Side-chain swaps in a minibinder against thermonuclease

The starting design is a helical minibinder of 92 residues that lays its third and fourth helices against thermonuclease, covering part of the target's β-strands, a neighbouring helix and a loop.

Target sequence: MKHTLYTYKAIVTSVYDGDTCTVDIDLGLHTWVRGEKIRLSRINAPELRRSERPEGLKSRDFLREQISGKEITIETIKDKKGKYGRYLGEIWIKNEKGKEINVNDLLVKRGFAVYKEY

Starting design: SLFIKKMVKEFQKENGFPEDELDDKKIDQFVEIITSSGDMNEAEDGVVDFVEKEYPNVSDKILDDVQEFFIDFMTENSEYLREVFRAVAESQ

Predicted complex (target, then binder):
């Protein structure tokens, strides 16, 4: 299924759980959208409640370690909020060697999330 | 802290969030979390912990709805809350 992506630089201001964070988005021309909630597309992290809580906290802590307080690149799907007031997005970081890493995929590879079924 | 409580109660009214799922005592505890946190991560962590502990016998839906309510409030007011957190961090 094909969809439209929009790409922005952003600063991660908080990480709520292993698949949700809040960002300040740089739109360019000295314009920012602040406090936008991003849901990492294609993946599910464990919940932060009940029996899933221990694994959910590990997932949150890993994501927070990778992106919190940092400048990232986000690719938002359809550039509009979904039903629950969140943009769906892909998050990209650069590692120490300058290589671009997709954080959504990284979480799955490291065992902190699973890919969603369509 | 009374200002933040008023903001929370206004947000509750605007969103039609049930008073029997979120009473004044719970709102006071949330305000205490906000006014003792030095950044948004710490506040969010505090909310998740608080809701898990204070809502042990409710359905997963109610628990999720309450957590979402507080997180949405914090997101909608993030610029103001950052200033609150900064002041807390500097006082510590």
């Amino acid at each position: 299924m094909k969809h439209t992506l929009y790409t922005y630089k952003a600063i991660v201001t908080s990480v709520y759980d292993g698949d949700t964070c809040t960002v300040d988005i740089d739109l360019g021309l000295h314009t920012w959208v602040r406090g936008e909630k991003i849901r990492l597309s294609r993946i599910n992290a464990p919940e932060l409640r009940r029996s899933e809580r221990p694994e959910g906290l590990k997932s949150r802590d890993f994501l927070r370690e990778q992106i919190s307080g940092k400048e990232i690149t986000i690719e938002t799907i359809k550039d509009k909020k979904g039903k629950y007031g969140r943009y769906l997005g892909e998050i990209w970081i650069k590692n120490e060697k300058g290589k671009e890493i997709n954080v959504n995929d990284l979480l799955v590879k490291r065992g902190f999330a699973v890919y969603k079924e369509y | 802290s009374l200002f933040i409580k008023k903001m929370v109660k206004e947000f509750q009214k605007e969103n039609g969030f049930p008073e029997d799922e979120l009473d004044d005592k719970k709102i006071d505890q949330f305000v205490e979390i906000i006014t003792s946190s030095g950044d948004m991560n710490e506040a969010e962590d505090g909310v998740v912990d608080f809701v898990e502990k204070e809502y042990p016998n409710v359905s997963d839906k109610i628990l999720d709805d309450v957590q979402e309510f507080f997180i949405d409030f914090m997101t909608e007011n993030s610029e103001y809350l950052r200033e609150v957190f900064r002041a807390v961090a500097e006082s510590q």

All structures and effects on binding described here are computed, and none has been measured.

On the strands, binder E44, V48 and I71 gather around target Y16, while binder M40, N41 and E44 meet target S14. Much of the remaining interface pairs binder acids with target bases: D45 with target R60 and R64, D49 with target R53, D60 with target R49 and R50, D64 with target R49, and D72 with target K37. Binder R82 pairs with target D24 but also lies near the like-charged target R34. Every swap is in the binder, and each trial is compared with the parent sequence, the best design up to that point.

Trial 1. I71V is expected to reduce affinity. Valine at this helix 4 position still rests on target Y16, but the binder shifts. Binder M40 and N41 lose their packing on target S14, and N41 its hydrogen bond to the target V15 backbone, while binder E44 gains salt bridges to target R60 and R64. Isoleucine's extra carbon may help seat the binder on the strands, and I71 stays.

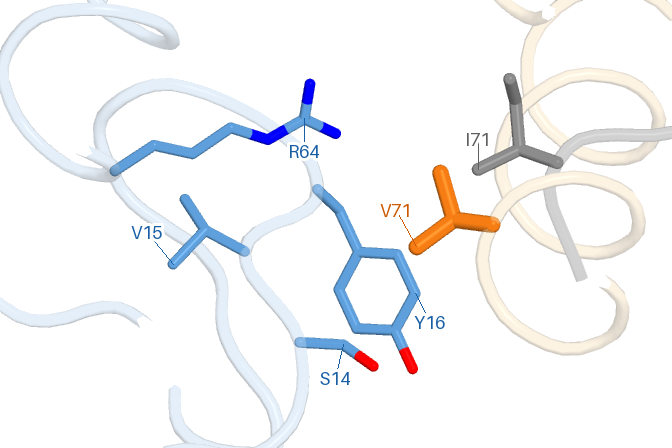
I71V near target S14, V15, Y16 and R64, with the old binder laid onto the new pose, the old side chain gray, the new one orange and target residues blue. The close-ups each come from a single predicted structure, whose polar contacts are dashed; some don't hold up in repeat predictions, and the text doesn't count them.

Trial 2. E52D lowers the predicted affinity. The helix 3 glutamate lies against target R53, whereas the shorter aspartate hydrogen-bonds to the backbone of target R50. Binder E68 also gains contact with target Y84. In this parent sequence, the gains apparently fail to repay the lost packing, and the swap is not kept.

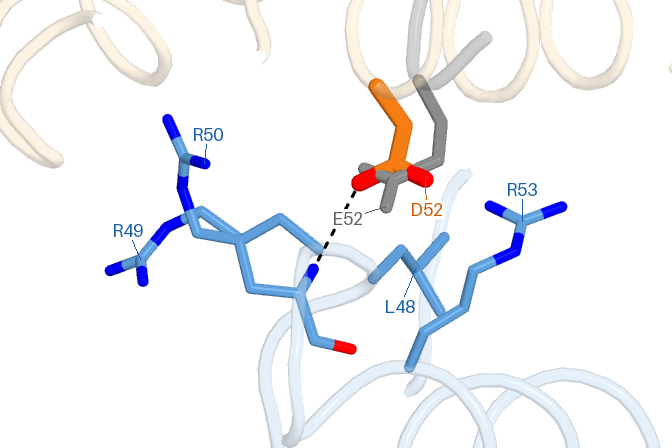
E52D beside target L48, R49, R50 and R53.

Trial 3. S78N is expected to reduce affinity sharply. The serine, on helix 4, only grazes target G35, yet the asparagine variant cannot be placed reliably on the target. A larger side chain may lack room here, but so faint a contact does not explain the size of the loss. S78 is retained.

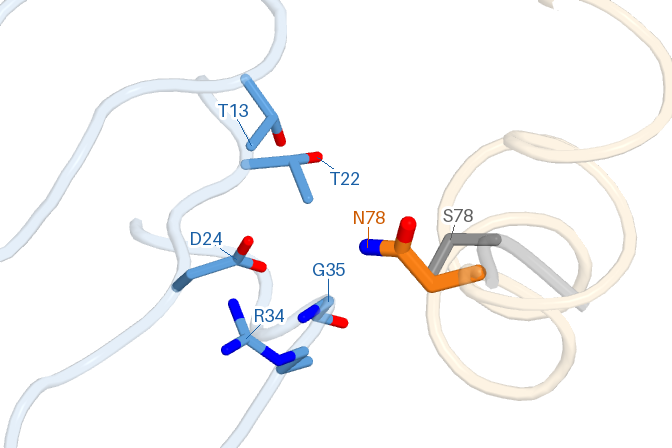
S78N laid onto the earlier design's pose, near target T22, D24, R34 and G35.

Trial 4. With N41L, a large drop in affinity is predicted. This helix 3 asparagine sits against target S14 and R64 and hydrogen-bonds to target S68 and the target V15 backbone. Leucine is similar in size but has no side-chain donor or acceptor, which may be why the variant has no well-defined binding mode. The parent sequence keeps N41.

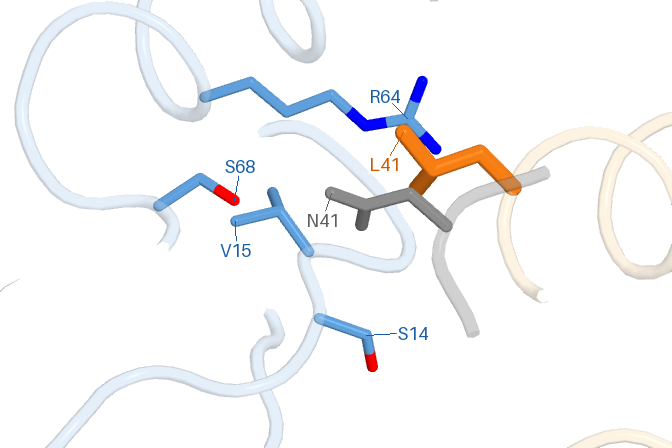
N41L among target S14, V15, R64 and S68.

Trial 5. D49K is expected to reduce affinity greatly. The aspartate on helix 3 forms a salt bridge with target R53, and no dependable complex emerges with lysine. The likely cause is that the swap both removes an ion pair and points a positive charge at an arginine-rich surface. It is discarded.

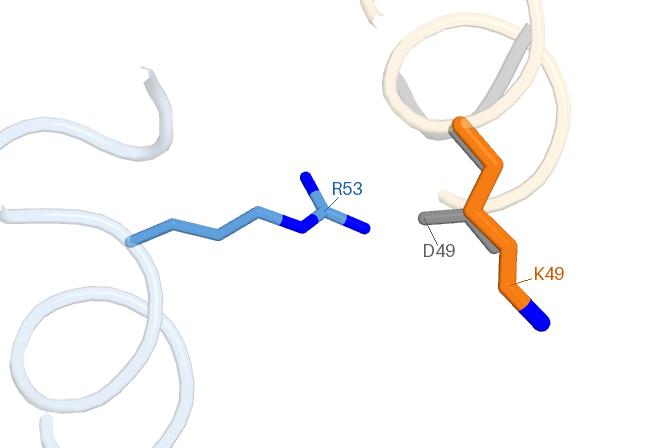
D49K laid onto the earlier design's pose, next to target R53.

Trial 6. For V48Y+L63Q, predicted affinity falls steeply. In the parent sequence, binder V48 touches target Y16 and L48, and binder L63 on helix 4 leans on target R49. The variant's placement is uncertain. Tyrosine may crowd its site, and glutamine may weaken nonpolar packing, but the effects cannot be separated. Neither swap is carried forward.

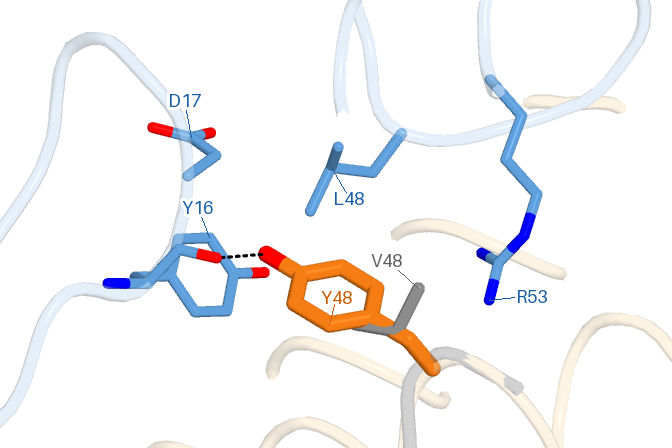
V48Y with target Y16, D17, L48 and R53.

Trial 7. D45W brings a large expected reduction in affinity. From helix 3, the aspartate pairs with target R60 and R64. Tryptophan offers these arginines no negative charge and needs far more space, and either change could account for the lack of a convincing bound arrangement. D45 remains.

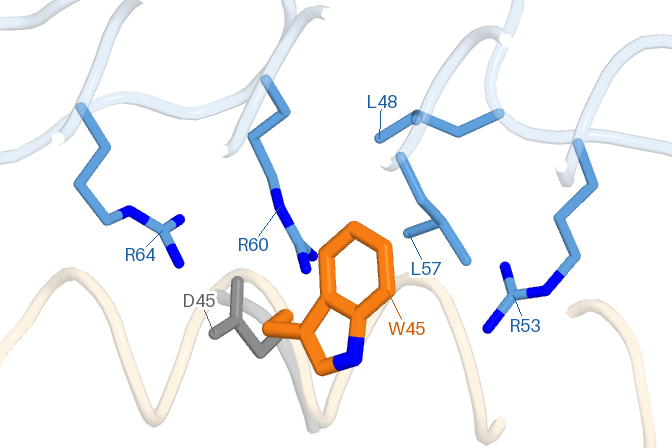
D45W laid onto the earlier design's pose, near target R53, L57, R60 and R64.

Trial 8. E52Y is expected to reduce affinity. Where glutamate lies along target R53, tyrosine makes no lasting contact with the target. An aromatic ring can stack against arginine, but this basic patch seems better served by an acid, and the parent sequence is unchanged.

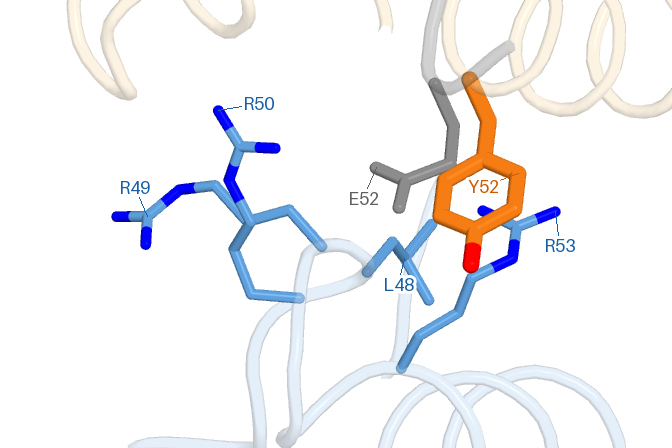
E52Y beside target L48, R49, R50 and R53.

Trial 9. Much weaker binding is predicted for V58Q. The valine sits in the loop between helices 3 and 4, where its backbone hydrogen-bonds to target R50, and the variant yields no trustworthy complex. Glutamine has the same backbone groups, so that contact alone does not explain the result. The swap may disturb the loop's shape, and it is dropped.

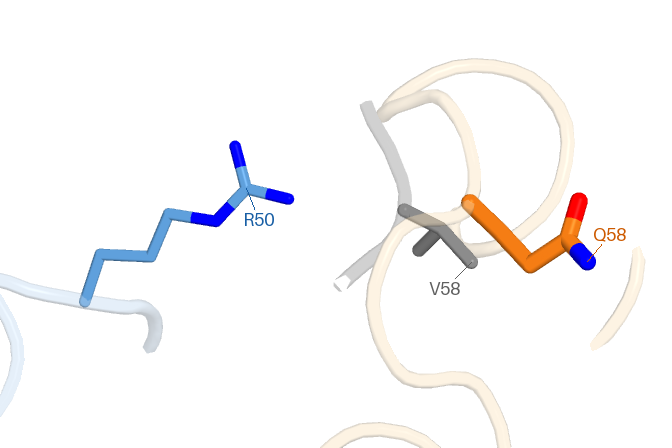
V58Q next to target R50.

Trial 10. V48A is expected to enhance affinity. Alanine keeps valine's contacts with target Y16 and L48. Elsewhere, binder E44 gains a hydrogen bond to the target Y16 backbone, binder E52 reaches target R49, and binder E68 meets target Y84. In exchange, binder D60 loses its hold on target R49, and binder D64 its packing there. The smaller side chain plausibly lets helix 3 settle closer to the target. V48A enters the parent sequence.

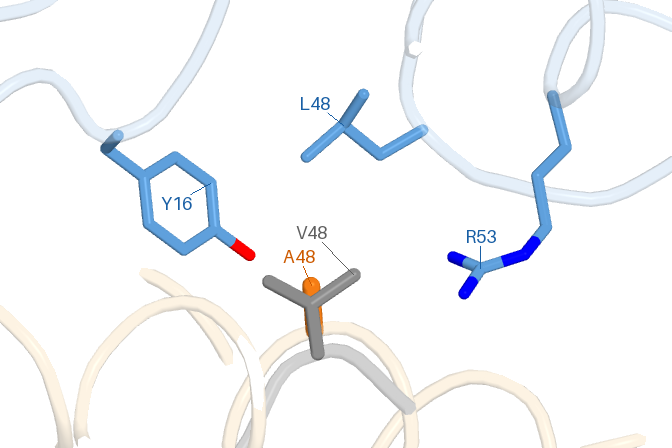
V48A with target Y16, L48 and R53.

Trial 11. E68R+R82I lowers the expected affinity. Both sites are on helix 4. Arginine at binder position 68 still touches target Y84 but brings a positive charge near target R86. Isoleucine at binder position 82 ends the like-charge approach to target R34, but it gives up the salt bridge to target D24 and finds no stable partner. Binder E79 also loses contact with target R34. Either swap could be responsible, and both are set aside.

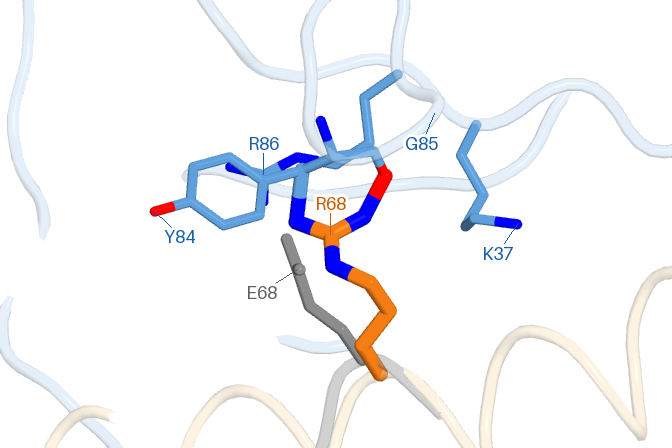
E68R near target K37, Y84, G85 and R86.

Trial 12. L63F is expected to reduce affinity. The leucine now lies against target R49 and R50, while phenylalanine contacts only the former. The binder moves much as in trial 1, gaining salt bridges to the target helix while binder M40 and N41 lose contacts on the strand. The bulkier ring may lever it out of position, and L63 is kept.

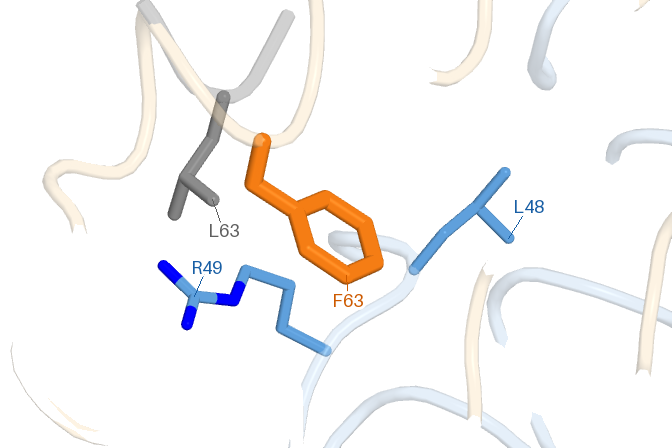
L63F beside target L48 and R49, with the old binder laid onto the new pose.

Trial 13. A48G weakens predicted binding. Glycine loses alanine's packing on target Y16 and L48 and merely brushes target R53. Binder D60 regains target R49 as binder E52 loses it. Together with trial 10, this suggests that a methyl group is about the size the site accommodates best, although glycine may also destabilize the helix. A48 stays.

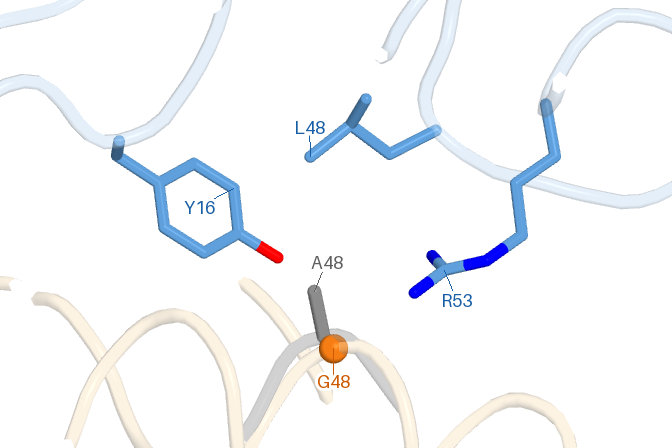
A48G with target Y16, L48 and R53.

Trial 14. S1N+E44R is expected to reduce affinity severely. Binder S1 has no persistent target contact, whereas binder E44 hydrogen-bonds to target S14 and both bonds to and rests on target Y16. No reliable docking is found for the variant. A long cation near the target's arginines is a plausible cause, but the trial does not isolate it. Neither swap is retained.

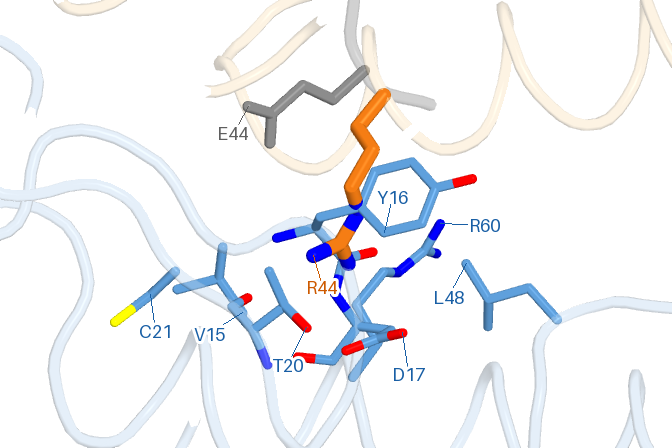
E44R laid onto the earlier design's pose, near target V15, Y16, D17 and R60.

Trial 15. With T75S, predicted affinity rises. The helix 4 threonine sits against target T22, while serine instead hydrogen-bonds to the backbone of target G35. Binder R82 also gains contact with target T13. Removing the methyl group may free the hydroxyl to turn toward the strand. T75S is carried forward.

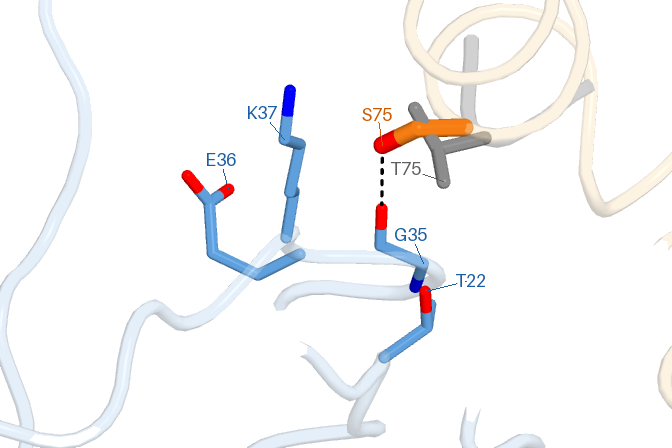
T75S among target T22, G35, E36 and K37.

Trial 16. E44H is expected to enhance affinity. Histidine preserves the hydrogen bond to target S14 and the packing on target Y16, though not the bond to that tyrosine's backbone. Binder E68 gains a salt bridge to target K37, and binder R82 leaves target T13. A compact polar ring may suit a site between a serine and a tyrosine, but the mixed changes leave the cause open. H44 joins the parent sequence.

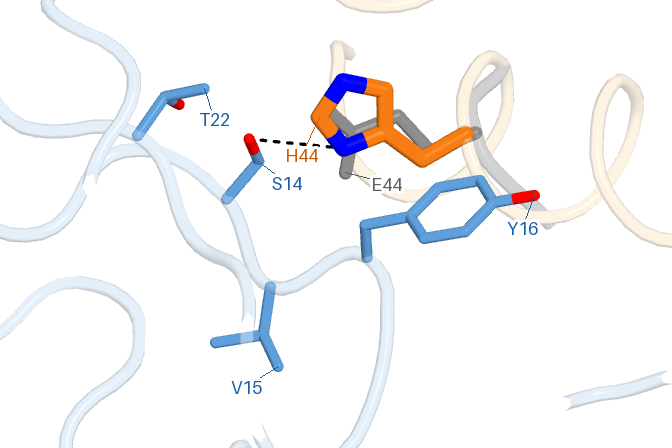
E44H with target S14, V15, Y16 and T22.

Trial 17. E52D+K61D enhances the predicted affinity. Binder D52 keeps the glutamate's present contacts with target R49, R53 and the R50 backbone, and adds a salt bridge to target R53. The backbone of binder Y55 gains a hydrogen bond to target R50. Binder position 61, on helix 4, has no regular target contact before or after, though its charge reversal may suit the basic loop. E52D alone was unfavorable in trial 2, so the gain could reflect K61D, the swaps adopted since, or their combination. Both swaps are kept.

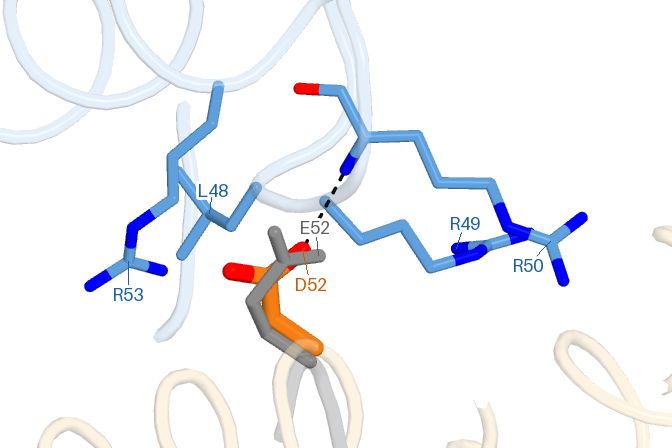
E52D beside target L48, R49, R50 and R53.

Trial 18. D52Y+D72S is expected to reduce affinity. Binder Y52 still lies against target R49 and R53 but loses the salt bridge and the hydrogen bond, and binder Y55 releases target R50. On helix 4, S72 replaces the salt bridge to target K37 with a hydrogen bond and touches target Y84, as binder F11 and F69 now do. A like-charge approach between binder D64 and target E47 also disappears. The lost ion pairs probably outweigh these gains, though neither swap can be singled out. The parent sequence stands.

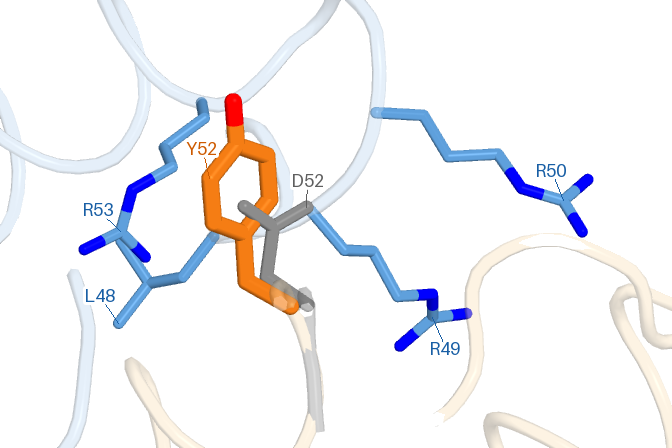
D52Y beside target L48, R49, R50 and R53.

The best design is that of trial 17. It carries E44H+V48A+E52D+K61D+T75S, has a confidently modelled interface, and is predicted to bind far more strongly than the starting design.

Final design: SLFIKKMVKEFQKENGFPEDELDDKKIDQFVEIITSSGDMNEAHDGVADFVDKEYPNVSDDILDDVQEFFIDFMSENSEYLREVFRAVAESQ

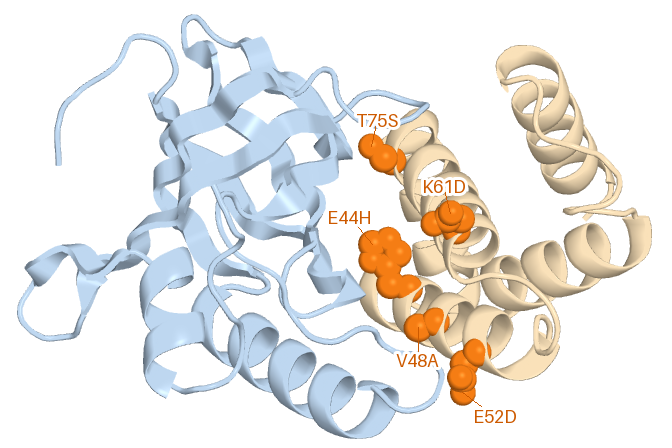
The whole final complex, with the target pale blue, the binder pale orange and side chains that differ from the start as orange spheres.

The predictions favor a binder that fits closely around target Y16 and presents acids to the surrounding basic residues. At the centre, they prefer alanine at binder position 48 over valine or glycine, isoleucine at 71 over valine, and histidine at 44 over glutamate, with binder V47 and Q67 also meeting the tyrosine. Along the strands, they favor compact polar side chains on the binder: a hydrogen-bonding asparagine at 41 and serines at 75 and 78.

Around this centre, the favored design pairs binder D45 with target R60 and R64, binder D49 and D52 with target R53, binder D60 and D64 with target R50 and R49 respectively, and binder E68 and D72 with target K37. Binder V58 and L63 are best left as aliphatic residues beside the target loop. The predictions argue against positive charges facing the target's arginines, aromatic rings in place of the paired acids, and size changes that draw binder M40 and N41 off the strand, even when new salt bridges form elsewhere.